User: The target is an AsnC family protein from Streptomyces.

Target sequence: MRVDPAALGWETEGFIEIYCSRNTSPDAIKQGLARYPEIASASTVTGEADAVVQVFAADMRHFEQVLERIAGEPYVERTKSVLVLSPLLRRYSAEAPPA

Starting minibinder: SAEELAEMKRRVRERMERILGYLLELAESEEQKRELDAFFDAWFRYLDAIEGAPYLLMHQMREALQARFPGLMDQLMEAVRASQ

Computed backbone of the complex, before any changes:
């Protein structure tokens, strides 16, 4: 059997911290982020960032495209991101929902 | 947009179909082939129903495959390494 290795490449998971312009409401962030099907979750957070977004993309290039699009949103001043290299523990996401 | 979501679902389905095809080639019995078809049919229905995050679903499906068919997944990953 011949297998194309690219067909079996793992999808790319990452987290994007969003730093917004002054007077950006959580609703404005939510409405802007709703346009991105790649986003698995988004939350406003305490600390320096205004929101943290979990993204699953087809590959690294796709993740970079999502990052660039989010960074270009009018309410976003800057972003910081990290990619997941190896998940160490996932209790709540390790099981598929039933069909 | 709804068009972007639909395109991503199509790409995820294509990837799922390729993985299924490889696993069916490795399957050693008709019962195992039926189990694979049922497993993927359930995930295809889930893919059709979601309103976002198709690549999260892809990730979840790959984890579920490893849990449900560990021997076949090990064989597939060995075949991938041998082809490099």
């Amino acid at each position: 059997m011949r297998v194309d290795p690219a067909a079996l490449g793992w999808e790319t998971e990452g987290f994007i911290e969003i730093y917004c312009s002054r007077n950006t409401s959580p609703d404005a962030i939510k409405q802007g982020l709703a346009r991105y099907p790649e986003i698995a979750s988004a939350s406003t957070v305490t600390g320096e960032a205004d929101a943290v977004v979990q993204v699953f993309a087809a590959d690294m290039r796709h993740f970079e495209q999502v990052l660039e699009r989010i960074a270009g949103e009018p309410y976003v001043e800057r972003t910081k991101s990290v990619l997941v290299l190896s998940p160490l523990l996932r209790r709540y996401s390790a099981e598929a929902p039933p069909a | 947009s709804a068009e972007e979501l639909a395109e991503m679902k199509r790409r995820v389905r294509e990837r799922m179909e390729r993985i299924l095809g490889y696993l069916l080639e490795l399957a050693e019995s008709e019962e195992q082939k039926r189990e694979l078809d049922a497993f993927f049919d359930a995930w295809f229905r889930y893919l059709d129903a979601i309103e976002g995050a198709p690549y999260l679903l892809m990730h979840q499906m790959r984890e579920a495959l490893q849990a449900r068919f560990p021997g076949l997944m090990d064989q597939l990953m060995e075949a991938v390494r041998a082809s490099q």

All structures and outcomes here come from computation, not measurement. What does the binder swap H59F do?

Expert: H59F is expected to leave binding about the same. Like His59 in helix 3, the phenylalanine rests against target Trp10 and Phe56. It also reaches target Pro87 and Arg90, to no clear benefit, so the start remains the working design.

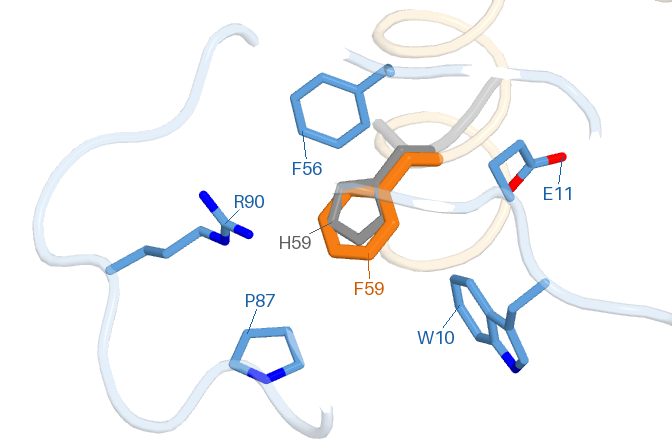
H59F, with the old side chain gray, the new one orange, and target residues including Trp10 and Phe56 blue. These views use one predicted model apiece and draw its polar contacts as dashes; the discussion ignores those that don't recur across predictions.

User: What about H59R?

Expert: No real change is expected. Arg59 trades contact with target Trp10 for salt bridges to target Glu11 and Glu13 and a hydrogen bond to the Glu11 backbone. The loss and gains may cancel, and His59 stays.

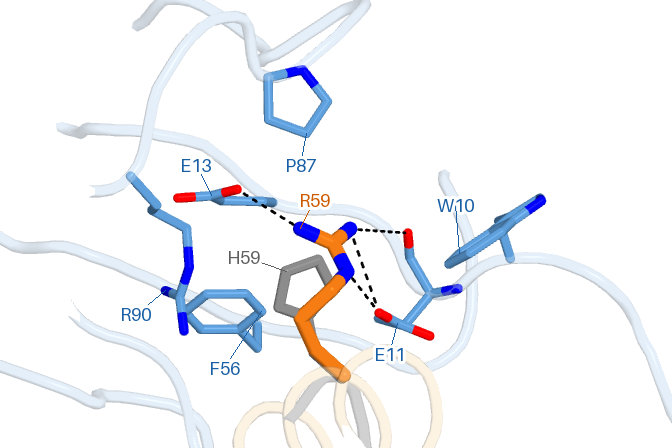
H59R beside target Trp10, Glu11, Glu13 and Phe56.

User: And G52V?

Expert: This swap is expected to hurt. Either loop residue only grazes target Pro37, but contacts vanish elsewhere, including binder Leu5 with Pro37 and binder Arg62's hydrogen bond to the target Leu8 backbone. Glycine may allow a loop shape that branched valine resists.

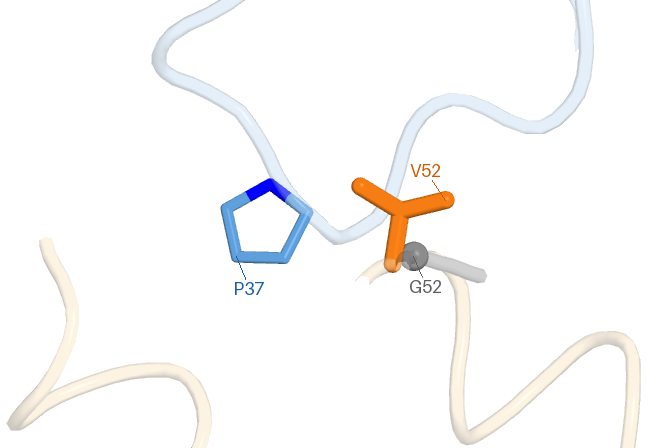
G52V near target Pro37.

User: How does Y46F fare?

Expert: The variant is expected to bind about as well as the working design. Both rings lie against target Pro97 from helix 2, so the hydroxyl seems dispensable. The swap is not kept.

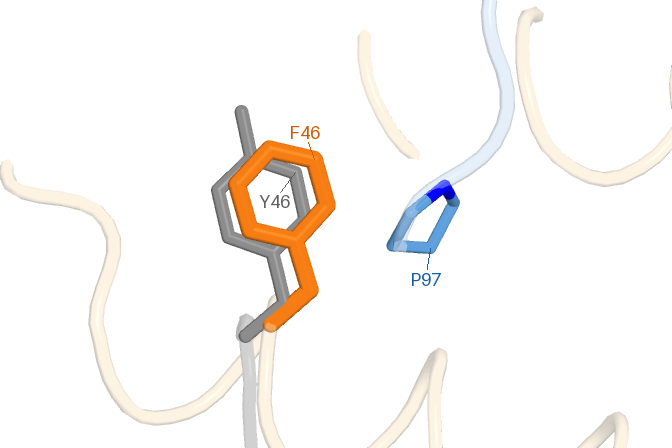
Y46F beside target Pro97.

User: What happens with L76Q?

Expert: Predicted binding holds level, and Leu76 stays. In helix 4, leucine's nonpolar contacts with target Val3 and Leu8 give way to glutamine's hydrogen bonds with target Trp10 and the Leu8 backbone. These may compensate, although binder Arg15, Ile19 and Tyr22 also shift their contacts.

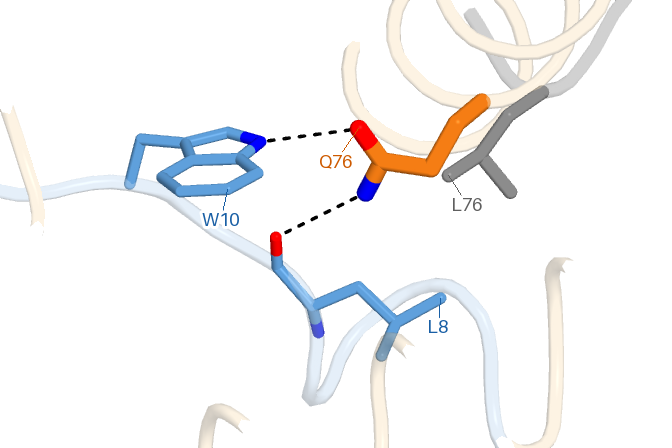
L76Q near target Leu8 and Trp10, with the old binder overlaid on the new pose.

User: And R62K?

Expert: It is expected to neither help nor hurt, so Arg62 remains in helix 3. Lysine loses target Leu8 but preserves the contact with target Trp10, the hydrogen bond to the Gly9 backbone and the salt bridge to Glu11. A long, positive side chain appears sufficient.

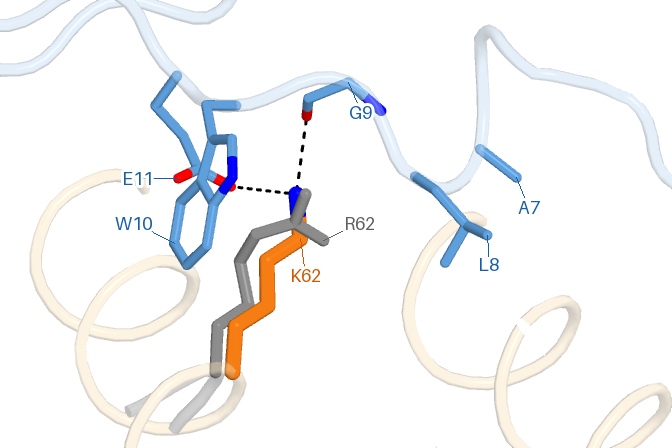
R62K among target Leu8, Gly9, Trp10 and Glu11.

User: What does S83Q do?

Expert: This variant is expected to be a stronger binder and becomes the working design. Ser83, at the end of helix 4, hardly reaches target Val3. Glutamine lies along target Arg2 and Val3 and hydrogen-bonds to the Val3 backbone, so its extra length probably helps secure the target's N-terminal loop.

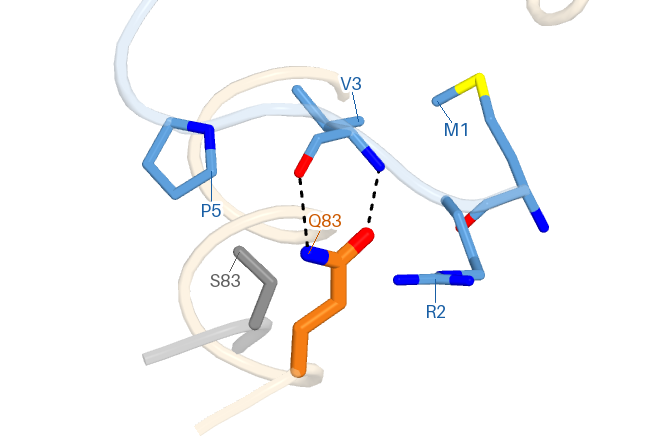
S83Q beside target Met1, Arg2, Val3 and Pro5.

User: With Gln83 in place, what does H59F do?

Expert: Again, binding is expected to stay much the same. Phenylalanine keeps target Trp10 and Phe56 and adds Arg90, but cannot make the hydrogen bond His59 now forms with target Glu11. The histidine is retained.

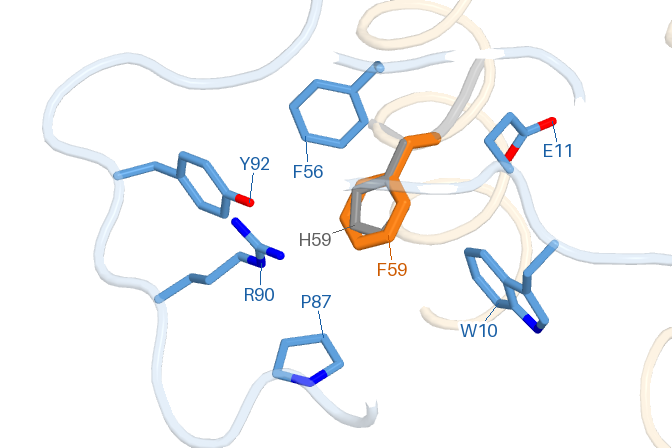
H59F near target Trp10, Glu11, Phe56 and Arg90.

User: What about Y46R?

Expert: Y46R is expected to help, and it joins S83Q in the working design. Tyr46 touches target Pro97 and Pro98, whereas arginine finds no lasting partner in this variant. Binder Pro54 gains contact with target Pro37, but the contacts do not clearly explain the improvement.

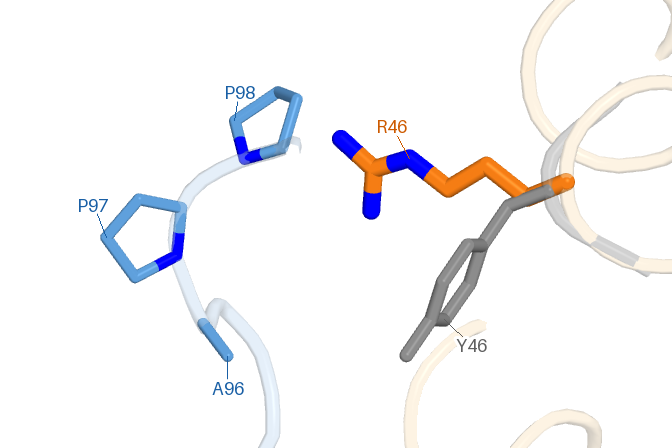
Y46R near target Ala96, Pro97 and Pro98.

User: And M8L?

Expert: Little difference is expected, and Met8 stays in helix 1. The shorter leucine still meets target Pro37 and Glu38 but loses target His62, a contact that seems nonessential at this position.

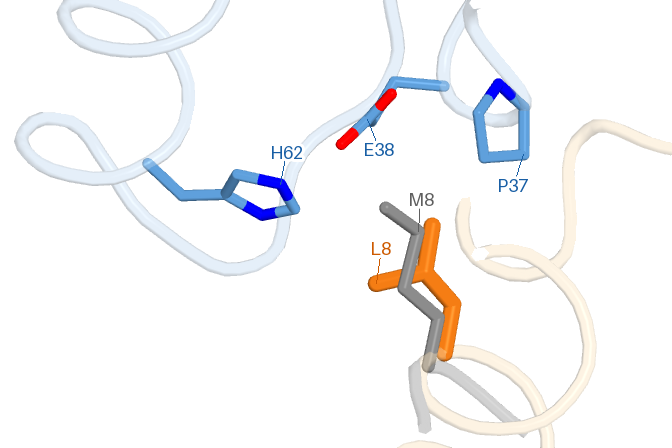
M8L beside target Pro37, Glu38 and His62.

User: How does A79S fare?

Expert: The swap is expected to be neutral and is not carried forward. Both small side chains merely brush target Met1 and Val3 from helix 4, so the added hydroxyl probably has little to engage.

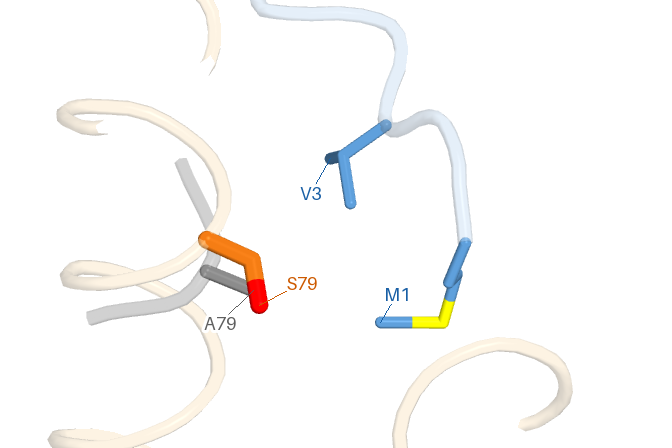
A79S near target Met1 and Val3.

User: What happens with L76F?

Expert: A weaker binder is expected. Leu76 touches target Val3 and Leu8, while phenylalanine keeps only Val3. Among other losses, binder Arg62 no longer hydrogen-bonds to the Leu8 backbone. Since polar glutamine is tolerated here in the starting design, the ring's bulk is the likely problem.

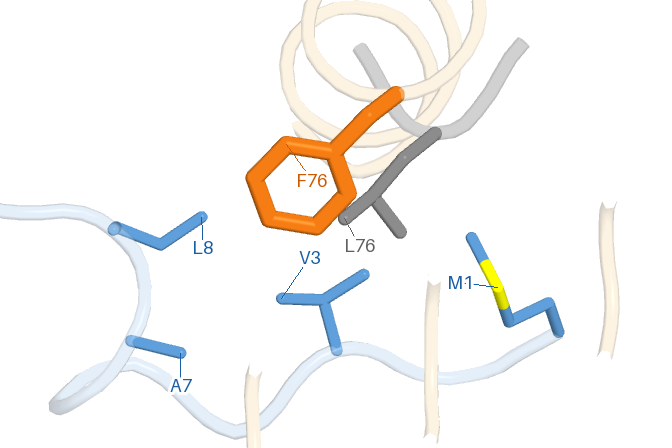
L76F beside target Val3 and Leu8.

User: And L26H?

Expert: L26H is expected to hurt. Leu26 in helix 1 sits against target Met1, and histidine holds no consistent contact with the target. The more polar ring is probably a poorer partner for methionine's greasy side chain.

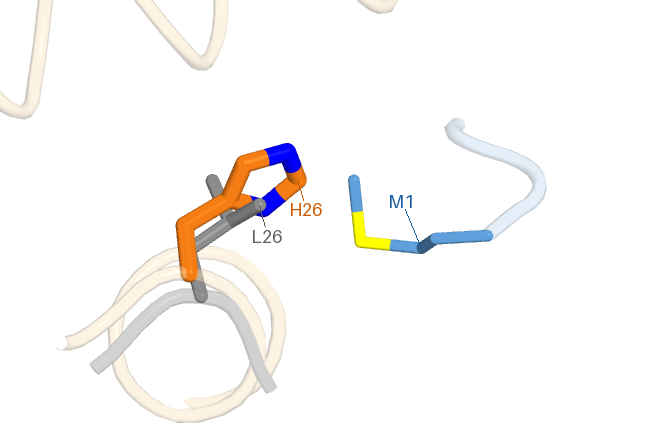
L26H near target Met1.

User: What does R15W do?

Expert: This variant is expected to be a much weaker binder. Arg15 in helix 1 touches target Ala7 and hydrogen-bonds to the target Gly9 backbone. Tryptophan bonds to the Ala7 backbone instead, and binder Arg62 also loses its bond to Gly9. The rigid ring may disrupt how both positions grip this loop, despite new contacts elsewhere.

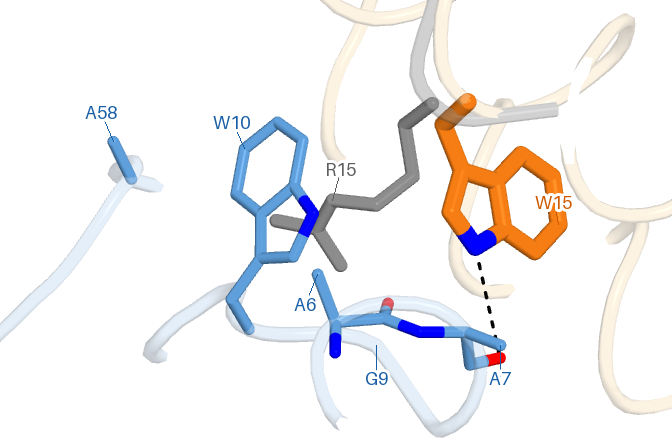
R15W among target Ala6, Ala7, Gly9 and Trp10.

User: What about Y55I?

Expert: It is expected to hurt badly. Tyr55 in helix 3 spans target Glu11, Phe56, Ala57, Ala58 and His62. Isoleucine loses His62, and other contacts go too, including binder Arg62 with target Trp10 and binder Val80 with target Leu8. A broad, flat ring may seat the binder in a way a short, branched chain cannot.

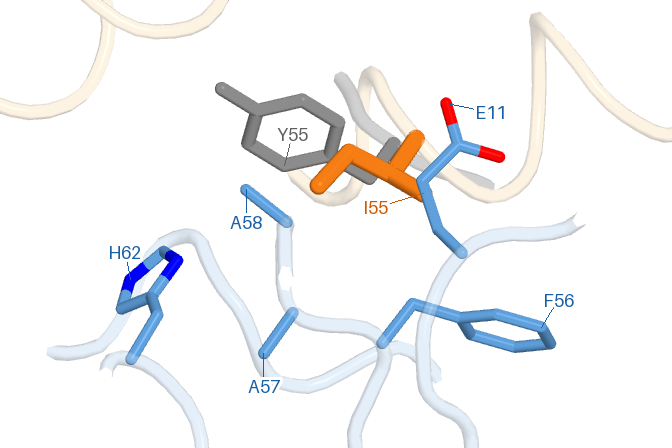
Y55I against target Glu11, Phe56, Ala57, Ala58 and His62.

User: And R62H?

Expert: The result is expected to be a weaker binder. Histidine still touches target Trp10, but the salt bridge to target Glu11 becomes a hydrogen bond, and the bonds to the target backbone at Leu8 and Gly9 disappear. Given that lysine is tolerated, histidine probably lacks the necessary reach and charge.

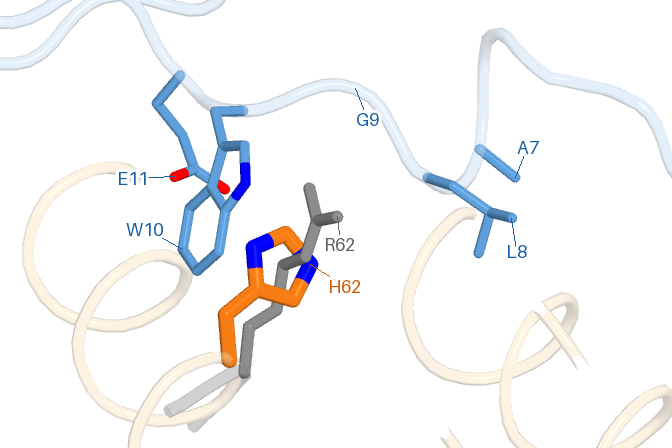
R62H beside target Leu8, Gly9, Trp10 and Glu11.

User: How does L76I fare?

Expert: Expected binding is essentially unchanged. Isoleucine matches leucine's size and greasiness and keeps its contacts with target Val3 and Leu8, while binder Val80 shifts from Leu8 to target Pro5. The working design still carries only S83Q and Y46R.

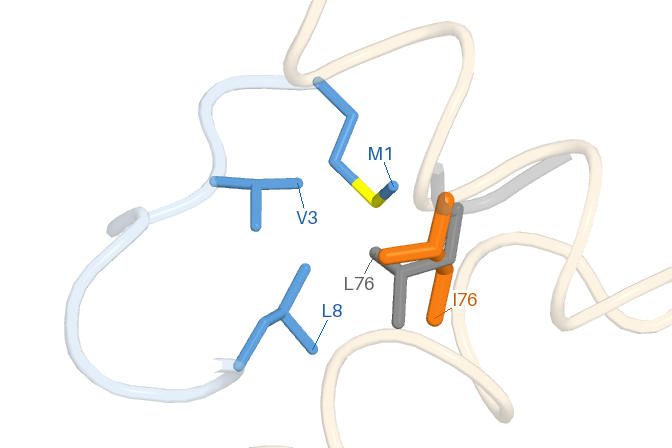
L76I near target Met1, Val3 and Leu8.

User: What happens with R18E?

Expert: R18E is expected to help and enters the working design. The contacts do not readily explain why, since Arg18 in helix 1 touches target Ala7 and forms a salt bridge with target Asp4, whereas glutamate puts a like charge near Asp4. The benefit may lie in neighbours rearranging: binder Arg15 gains target Ala6 while losing its bond to Gly9, and binder Arg62 gains a hydrogen bond to the target Ala7 backbone.

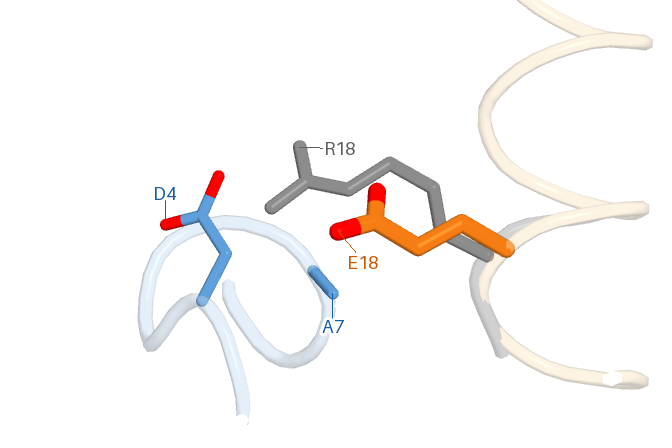
R18E beside target Asp4 and Ala7.

User: And L5F?

Expert: No appreciable change is expected, so Leu5 stays. Both side chains lean on target Pro37 from helix 1, and the larger ring finds no additional partner.

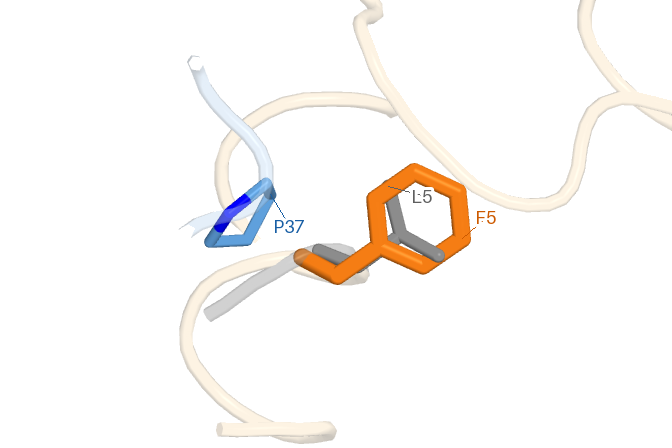
L5F beside target Pro37.

User: Which design comes out best, and what does this target want from a binder?

Expert: The best design carries R18E, Y46R and S83Q. It is expected to be a much stronger binder than the start, and its interface is predicted with confidence.

Final sequence: SAEELAEMKRRVRERMEEILGYLLELAESEEQKRELDAFFDAWFRRLDAIEGAPYLLMHQMREALQARFPGLMDQLMEAVRAQQ

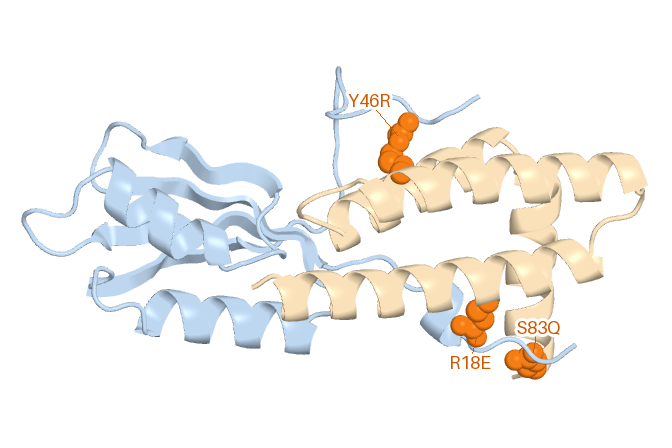
The final complex, with the target pale blue, the binder pale orange, and the side chains changed by R18E, Y46R and S83Q as orange spheres.

The predictions favor a binder that grips the target's N-terminal loop while covering the patch around target Phe56. On that patch, they favor a broad aromatic side chain at binder position 55. Along the loop, they favor long hydrogen-bond donors on the binder: Arg15, which in the final model pairs with target Asp4; arginine or lysine at 62, reaching target Gly9 and Glu11; and Gln83, reaching the target Val3 backbone. Nonpolar binder Leu26 suits target Met1, and binder position 76 takes a medium-sized leucine, isoleucine or glutamine.

Binder Glu18 and Arg46 are also favored, for less clear reasons, although Arg46 does touch target Pro97 and Pro98 in the final model. Binder positions 5, 8, 59 and 79 tolerate the swaps tried without a predicted gain. The predictions argue against bulky rings at binder positions 15 and 76, histidine at 26 or 62, isoleucine at 55, and valine in place of the loop's Gly52.